User: How does a small binder hold on to exposed loops where greasy methionine and isoleucine side chains sit among polar backbone groups, with positively charged lysines nearby? That is the problem posed by a site on a flavodoxin-like domain-containing protein from Lactobacillaceae.

The target sequence: MDAIRYFSRTGNTKKMAEMIGEQLNLSAKPISEPIKYPLDTLYLGGAIHMASLDKELKQFAASLDAQQIGQVVMFGTSGGIMSIKKGLKKALTENKVKVSSQGLFLHGFAPGKANFSEKQQGEIKNFTAALKG

The starting minibinder, 92 residues long: GPVDMNELFDRLMYVLKSSDKRNEDFERLYKEEVGRLFPEKARKVLRVLERLKRVIRKDDDEEPIIEELKELMAKFDDQDFYRAFLEVLRRF

A model of the two together, with the target as the first chain:
């Protein structure tokens, strides 16, 4: 059993989560939606806000039941060059959650535009294809 | 209206993670334009930026210094300072 969860202020990460869900045949839900354990893989996404990981996403990572999750696969969006990768991985590993080396972090988004280029759509498709393999 | 702080921090991190030349050019312009208008605030922020740059160069944990900078800037509660800062950042 797999799940997708996101934290999204402007909708960019929500759209990315939905695109991933379409490829994986999973419903993308916000982190406010309870996790039904056990999980093999949790796909967990967020965005950078003011050069930092949002506290809501950090708190969610700390609340996960590591014994009932096989791994977390991270994903995210940002307007600039930073990503949630380092901060989210730290929060997850501090909670003893296994983090996959596979993740996808896309850049160049204006708030609320959620305009994914053909290249970025291809990156999402390739990313999800590799996860299935 | 209110300054877009997310843009400010995105652009700031871009400059700090850029080449030494771009950092030097930013620091000169920052001192000339922001430092002239807001000497005390600009000095306090610059001291934190120097520490943040060192942490970045060492590939150390940036997050505590970024949080310190956010708290410092929030205490100023000064949109004119933020605007002057962002205007300099936008040139890079």
């Amino acid at each position: 059993m797999d799940a997708i969860r996101y934290f999204s202020r402007t909708g960019n990460t929500k759209k990315m989560a939905e695109m991933i869900g379409e490829q994986l045949n999973l419903s993308a839900k916000p982190i406010s939606e309870p996790i039904k354990y056990p999980l093999d893989t949790l796909y967990l996404g967020g965005a950078i806000h003011m050069a930092s990981l949002d506290k809501e996403l950090k708190q969610f990572a700390a609340s996960l039941d590591a014994q009932q999750i096989g791994q977390v696969v991270m994903f995210g969006t940002s307007g600039g060059i930073m990503s949630i990768k380092k901060g989210l991985k730290k929060a997850l590993t501090e909670n003893k959650v296994k983090v996959s080396s596979q993740g996808l972090f896309l850049h160049g988004f204006a708030p609320g535009k959620a305009n994914f280029s053909e290249k970025q759509q291809g990156e999402i498709k390739n990313f999800t294809a590799a996860l299935k393999g | 209206g209110p300054v877009d702080m997310n843009e400010l921090f995105d652009r700031l991190m871009y400059v700090l993670k850029s080449s030494d030349k771009r950092n030097e050019d930013f620091e000169r312009l920052y001192k000339e334009e922001v430092g002239r208008l807001f000497p005390e605030k600009a000095r306090k922020v610059l001291r934190v930026l120097e520490r943040l740059k060192r942490v970045i160069r060492k590939d150390d944990d940036e997050e505590p210094i970024i949080e310190e900078l956010k708290e410092l800037m929030a205490k100023f509660d000064d949109q004119d300072f933020y605007r002057a800062f962002l205007e300099v950042l936008r040139r890079f």

Model: It has to cover nonpolar surface while giving the polar groups partners. The binder's first helix lies against target Met50, Ala51, Ile81 and Met82. Its fourth helix and the preceding loop reach target Ser52, Lys58, Lys86 and Lys90. All structures and binding effects here are computed rather than measured.

User: Binder Phe9 rests on target Met50 and Ala51, and the backbone of binder Asp60 hydrogen-bonds to target Lys86. What does Phe9His/Asp60Asn do?

Model: The pair is predicted to be harmful, so the start remains the parent sequence. The design cannot be placed reliably on the target. A polar histidine may suit the greasy patch poorly, or losing a negative charge near lysine may matter, but the two effects are not separated.

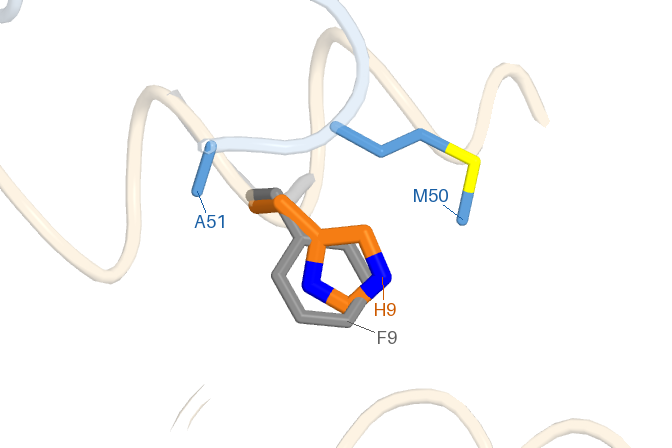
Phe9His laid onto the earlier design's pose near target Met50 and Ala51, with the old side chain gray, the new one orange and target residues blue. Each close-up shows one of several predicted models, with close polar atoms joined by dashes; the text goes by what most predictions agree on, which may be fewer bonds.

User: What about Lys17Tyr? The lysine lies against target Ile81.

Model: This design outperforms in silico and becomes the parent sequence. Tyr17 has no consistent target contact, but binder Glu62 now meets target Lys86 and forms a salt bridge. The benefit may be indirect, through a shift in how the binder sits.

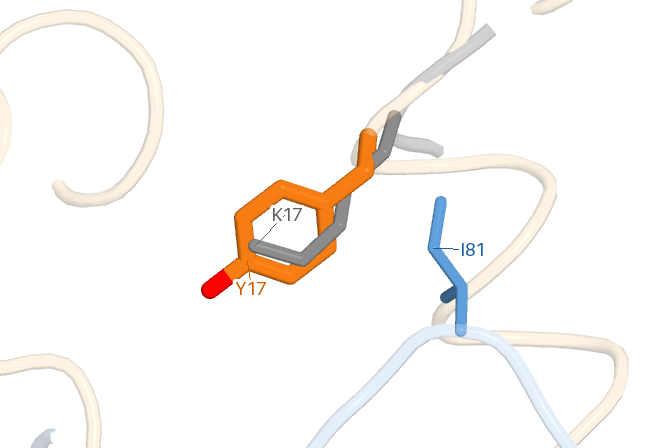
Lys17Tyr beside target Ile81.

User: Binder Phe9 covers target Met50 and Ala51, while binder Tyr14 only grazes target Ile81. How does Phe9Leu/Tyr14Glu fare?

Model: It outperforms by a wide margin in silico, and both mutations are kept. Leu9 touches only Met50, Glu14 grazes Ile81, and binder Tyr17 settles onto Ile81. Binder Met13 leaves Ala51, and binder Glu62 loses its packing against target Lys86 while keeping the salt bridge. Removing two bulky rings may let the helix seat better, though neither mutation can take the credit alone.

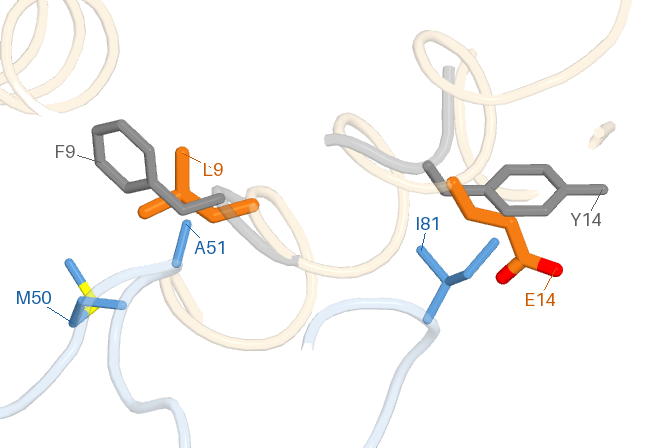
Phe9Leu/Tyr14Glu with target Met50, Ala51 and Ile81.

User: And Leu9Phe/Arg11Tyr? Leu9 sits on target Met50, and Arg11 has no regular partner on the target.

Model: That design underperforms in silico and is dropped. Phe9 reaches target Met50 and Ala51, while Tyr11 makes no lasting contact. Binder Asn6 gains target His49, binder Met13 regains Ala51, and binder Glu14 hydrogen-bonds to the backbone of target Ile81. These added contacts do not explain the result, which fits a preference for leucine but could also reflect losing Arg11.

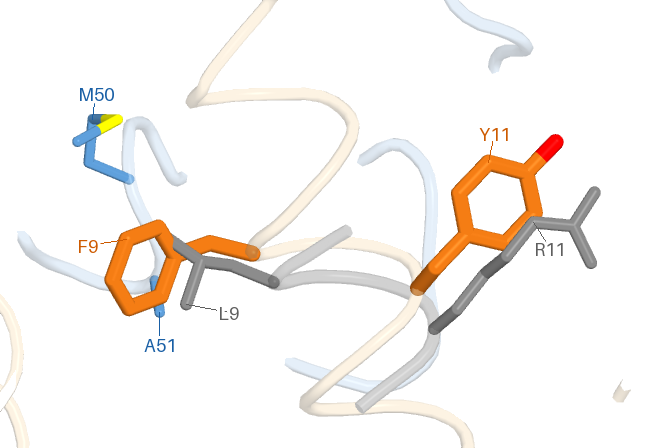
Leu9Phe/Arg11Tyr with target Met50 and Ala51.

User: Leu9Glu/Ile66Val changes the residues resting on target Met50 and Ala51, respectively. What happens?

Model: The combination is predicted to be very harmful, and no dependable bound arrangement emerges. A charge against methionine is probably costly, and the shorter valine may cover Ala51 less well. Either or both could be responsible.

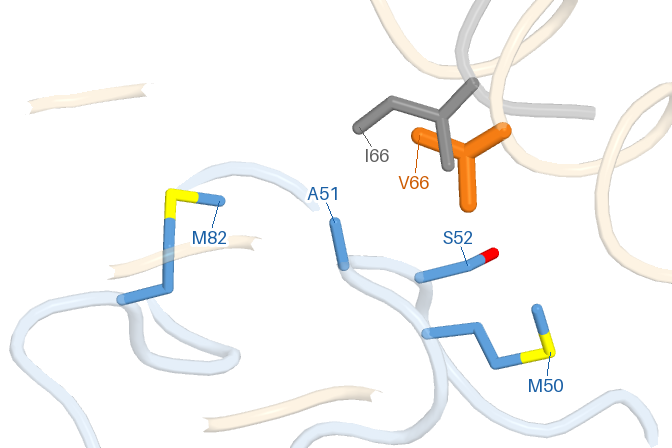
Ile66Val with target Met50, Ala51, Ser52 and Met82.

User: Binder Glu63 forms a salt bridge with target Lys58. What is the effect of Glu63Asp?

Model: It underperforms the parent sequence in silico. Asp63 still makes the bridge, so the contacts offer no clear cause. Glutamate's extra methylene may let the charges meet with less strain, and glutamate generally suits helices better.

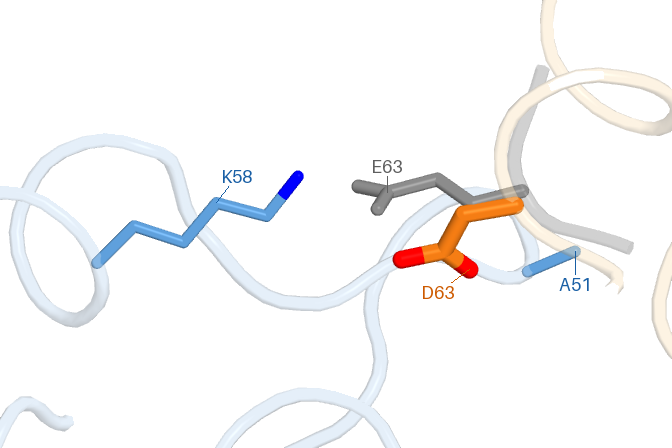
Glu63Asp with target Ala51 and Lys58.

User: What of Glu14Ile, where the glutamate just brushes target Ile81?

Model: The mutation is predicted to be harmful, so Glu14 stays. Ile14 does nestle against Ile81, but that may not make up for losing a water-friendly, negative side chain at a site bordered by lysines.

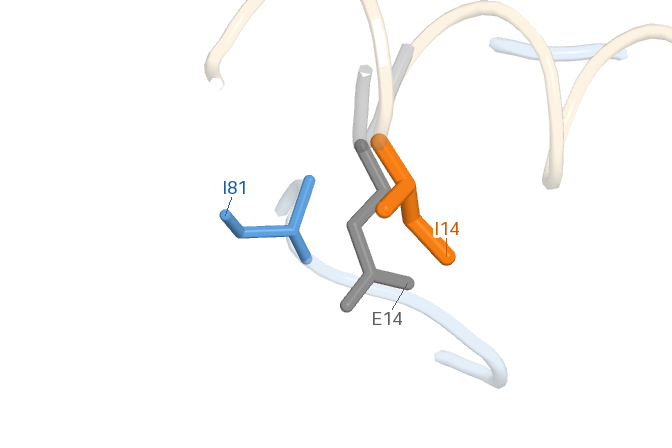
Glu14Ile beside target Ile81.

User: Binder Lys21, in the second helix, has no persistent target contact. Does Lys21Arg matter?

Model: It is predicted to be harmless, with no gain, and is not adopted. Arg21 also stays off the target and keeps the same charge, which probably explains the tie.

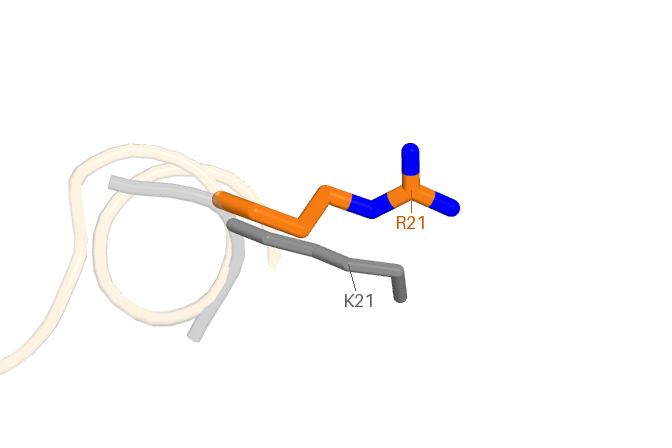
Lys21Arg, with no target residue close enough to draw.

User: Binder Glu14 skims target Ile81. Binder Lys70 lies along target Met50 and hydrogen-bonds to its backbone and to target Ser52. How does Glu14Phe/Lys70Asp do?

Model: In silico it underperforms severely. Its position on the target is too uncertain to assign contacts. Aspartate is short and cannot donate hydrogen bonds as lysine does, which is a plausible cause, but Phe14 may contribute too.

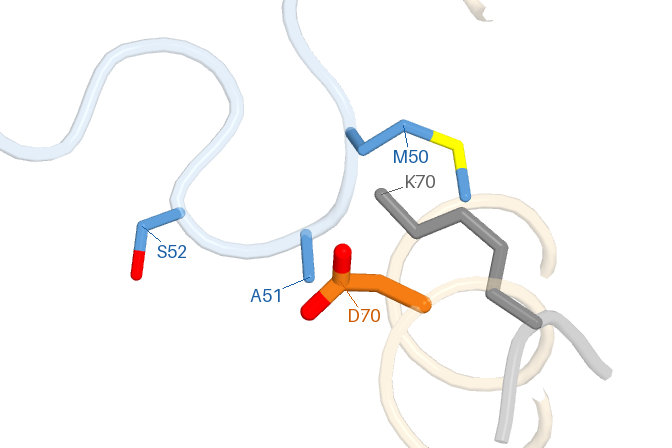
Lys70Asp with target Met50, Ala51 and Ser52.

User: Further along the fourth helix, binder Ala74 makes no stable contact with the target. What about Ala74Lys?

Model: The design comes out about level in silico, and the parent sequence stands. Lys74 finds no target partner either, so it presumably lies beyond the interface.

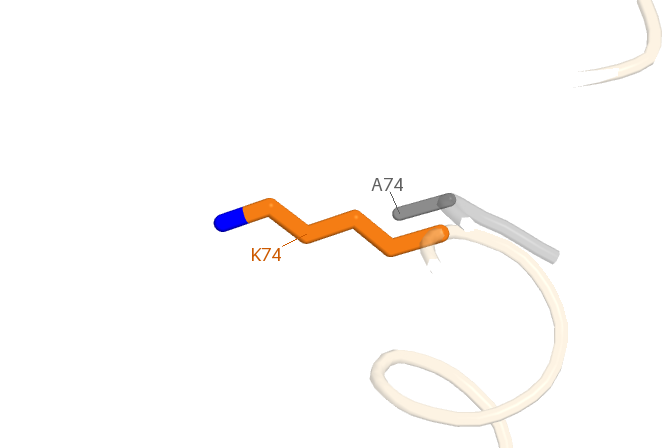
Ala74Lys, with no target residue within drawing range.

User: Glu63Arg reverses the charge that pairs with target Lys58. What follows?

Model: This is predicted to be strongly harmful. Arg63 abandons Lys58 and lies against target Gly87 and Lys90, close to the latter's positive charge. Binder Ile66 loses target Ala51, although binder Tyr17 gains target Met82. Trading attraction for repulsion likely disturbs the seating of the fourth helix.

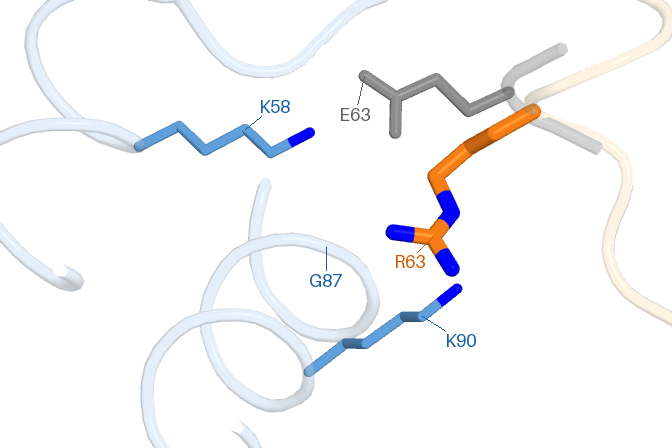
Glu63Arg with target Lys58, Gly87 and Lys90.

User: Leu9Ile swaps the side chain resting on target Met50 for its isomer. How does that compare?

Model: It underperforms by a large margin in silico. Ile9 touches target Met50 and Ala51, binder Asn6 adds packing against Met50, and binder Glu14 bonds to the backbone of target Ile81, so lost contacts are not the explanation. Shape is a likelier one, since isoleucine branches next to the backbone and may fit this helical position awkwardly.

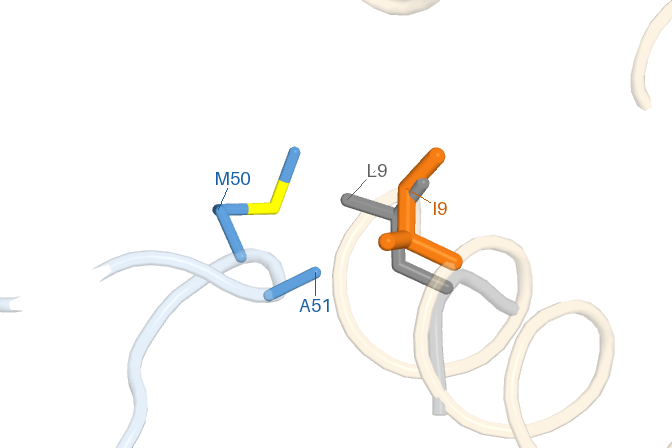
Leu9Ile with target Met50 and Ala51.

User: Binder Met13 leans on target Met82. What does Met13Ala do?

Model: It is predicted to be highly harmful, leaving no trustworthy model of the complex. Alanine probably cannot reach Met82 and leaves a gap in the nonpolar face of the first helix.

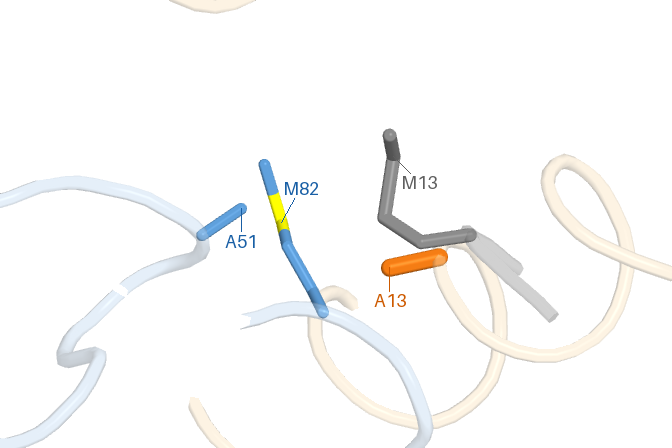
Met13Ala with target Ala51 and Met82.

User: Neither binder Tyr30, in the second helix, nor binder Lys44, in the third, consistently meets the target. And Tyr30Phe/Lys44Glu?

Model: Together they are predicted to be harmless but bring no advantage, so neither is kept. Both new residues also stay clear of the target, probably too distant to matter.

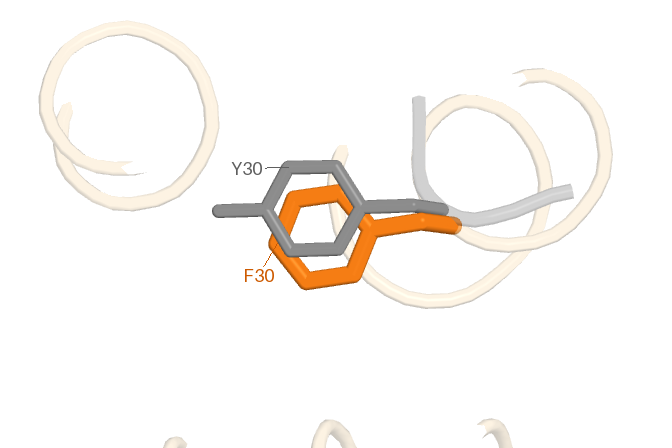
Tyr30Phe, with no target residue near enough to show.

User: Binder Asn6 hydrogen-bonds to the backbone of target Met50. How does Asn6Ile turn out?

Model: The design underperforms badly in silico. Ile6 presses against Met50, but its side chain cannot hydrogen-bond. The target's backbone group may end up covered without a polar partner.

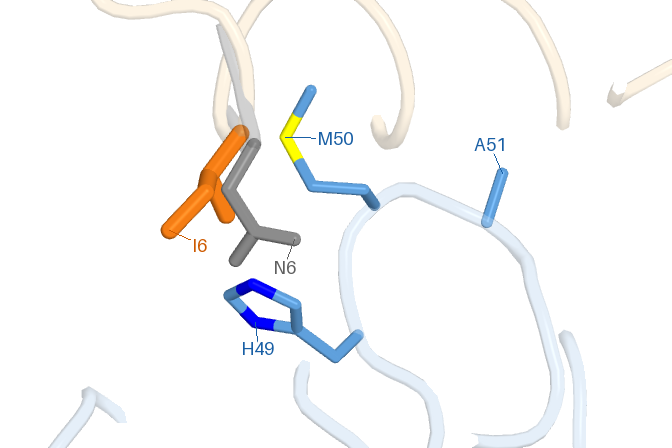
Asn6Ile with target His49, Met50 and Ala51.

User: Glu14Trp replaces the glutamate that lightly touches target Ile81. What is the result?

Model: It is predicted to be harmful, and the parent sequence keeps Glu14. For all its size, Trp14 only brushes Ile81. The ring probably stays largely exposed to water, where glutamate is more at home.

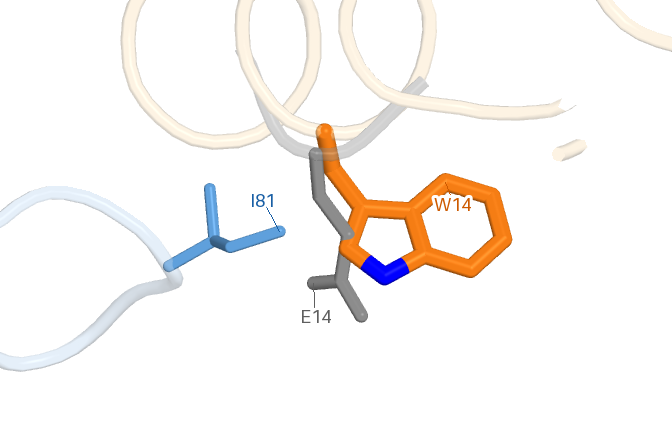
Glu14Trp beside target Ile81.

User: Binder Asp10, in the first helix, has no sustained contact with the target. What about Asp10Thr?

Model: The mutation is predicted to be helpful and enters the parent sequence. Thr10 lightly touches target Gly80. Binder Asn6 gains target His49, while binder Glu14 lies against Gly80 and hydrogen-bonds to the backbone of target Ile81. A neutral residue may approach this loop more easily than aspartate. The His49 contact and that hydrogen bond also appear in designs that underperform, however, so they are unlikely to be the whole reason.

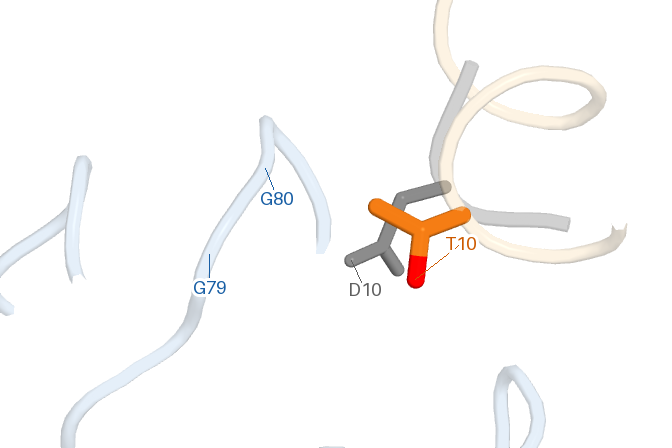
Asp10Thr with target Gly79 and Gly80.

User: Which design comes out best overall?

Model: The one carrying Phe9Leu/Asp10Thr/Tyr14Glu/Lys17Tyr. It far outperforms the start in silico, and its interface is predicted with confidence.

Its sequence: GPVDMNELLTRLMEVLYSSDKRNEDFERLYKEEVGRLFPEKARKVLRVLERLKRVIRKDDDEEPIIEELKELMAKFDDQDFYRAFLEVLRRF

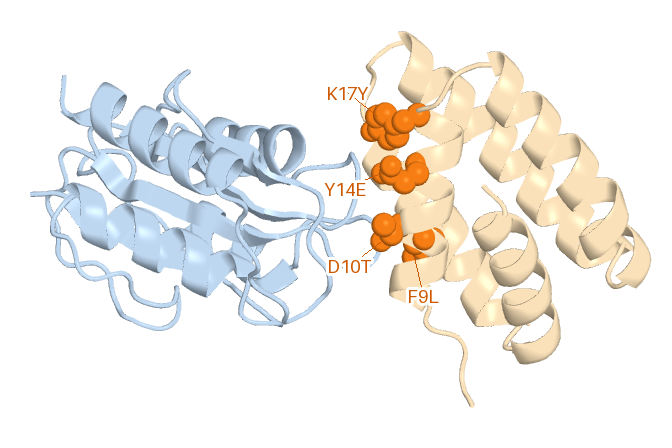
The whole final complex, with the target pale blue, the binder pale orange and the side chains that differ from the start as orange spheres.

User: What does this target want from a binder?

Model: The predictions favor a well-fitted nonpolar center, with binder Met5 and Leu9 on target Met50, binder Ile66 on target Ala51, and binder Met13 and Tyr17 over the target's Ile81 and Met82 loop. Around it they favor polar partners. Binder Asn6 and Lys70 hydrogen-bond to the backbone of target Met50, binder Glu67 and Lys70 to target Ser52, and binder Glu14 to the backbone of target Ile81, with a small, neutral Thr10 nearby. The binder's acidic run from Asp59 to Glu63 meets target Lys58, Lys86 and Lys90, with glutamate preferred at 63. Several of these roles, including those of Met5 and Glu67, rest on modelled contacts alone.

The predictions argue against isoleucine at binder positions 6 and 9, a short side chain at 13, greasy replacements at 14 and a positive charge at 63. Extra contacts alone do not ensure better predicted binding, since shape, charge and hydrogen bonding all appear to matter.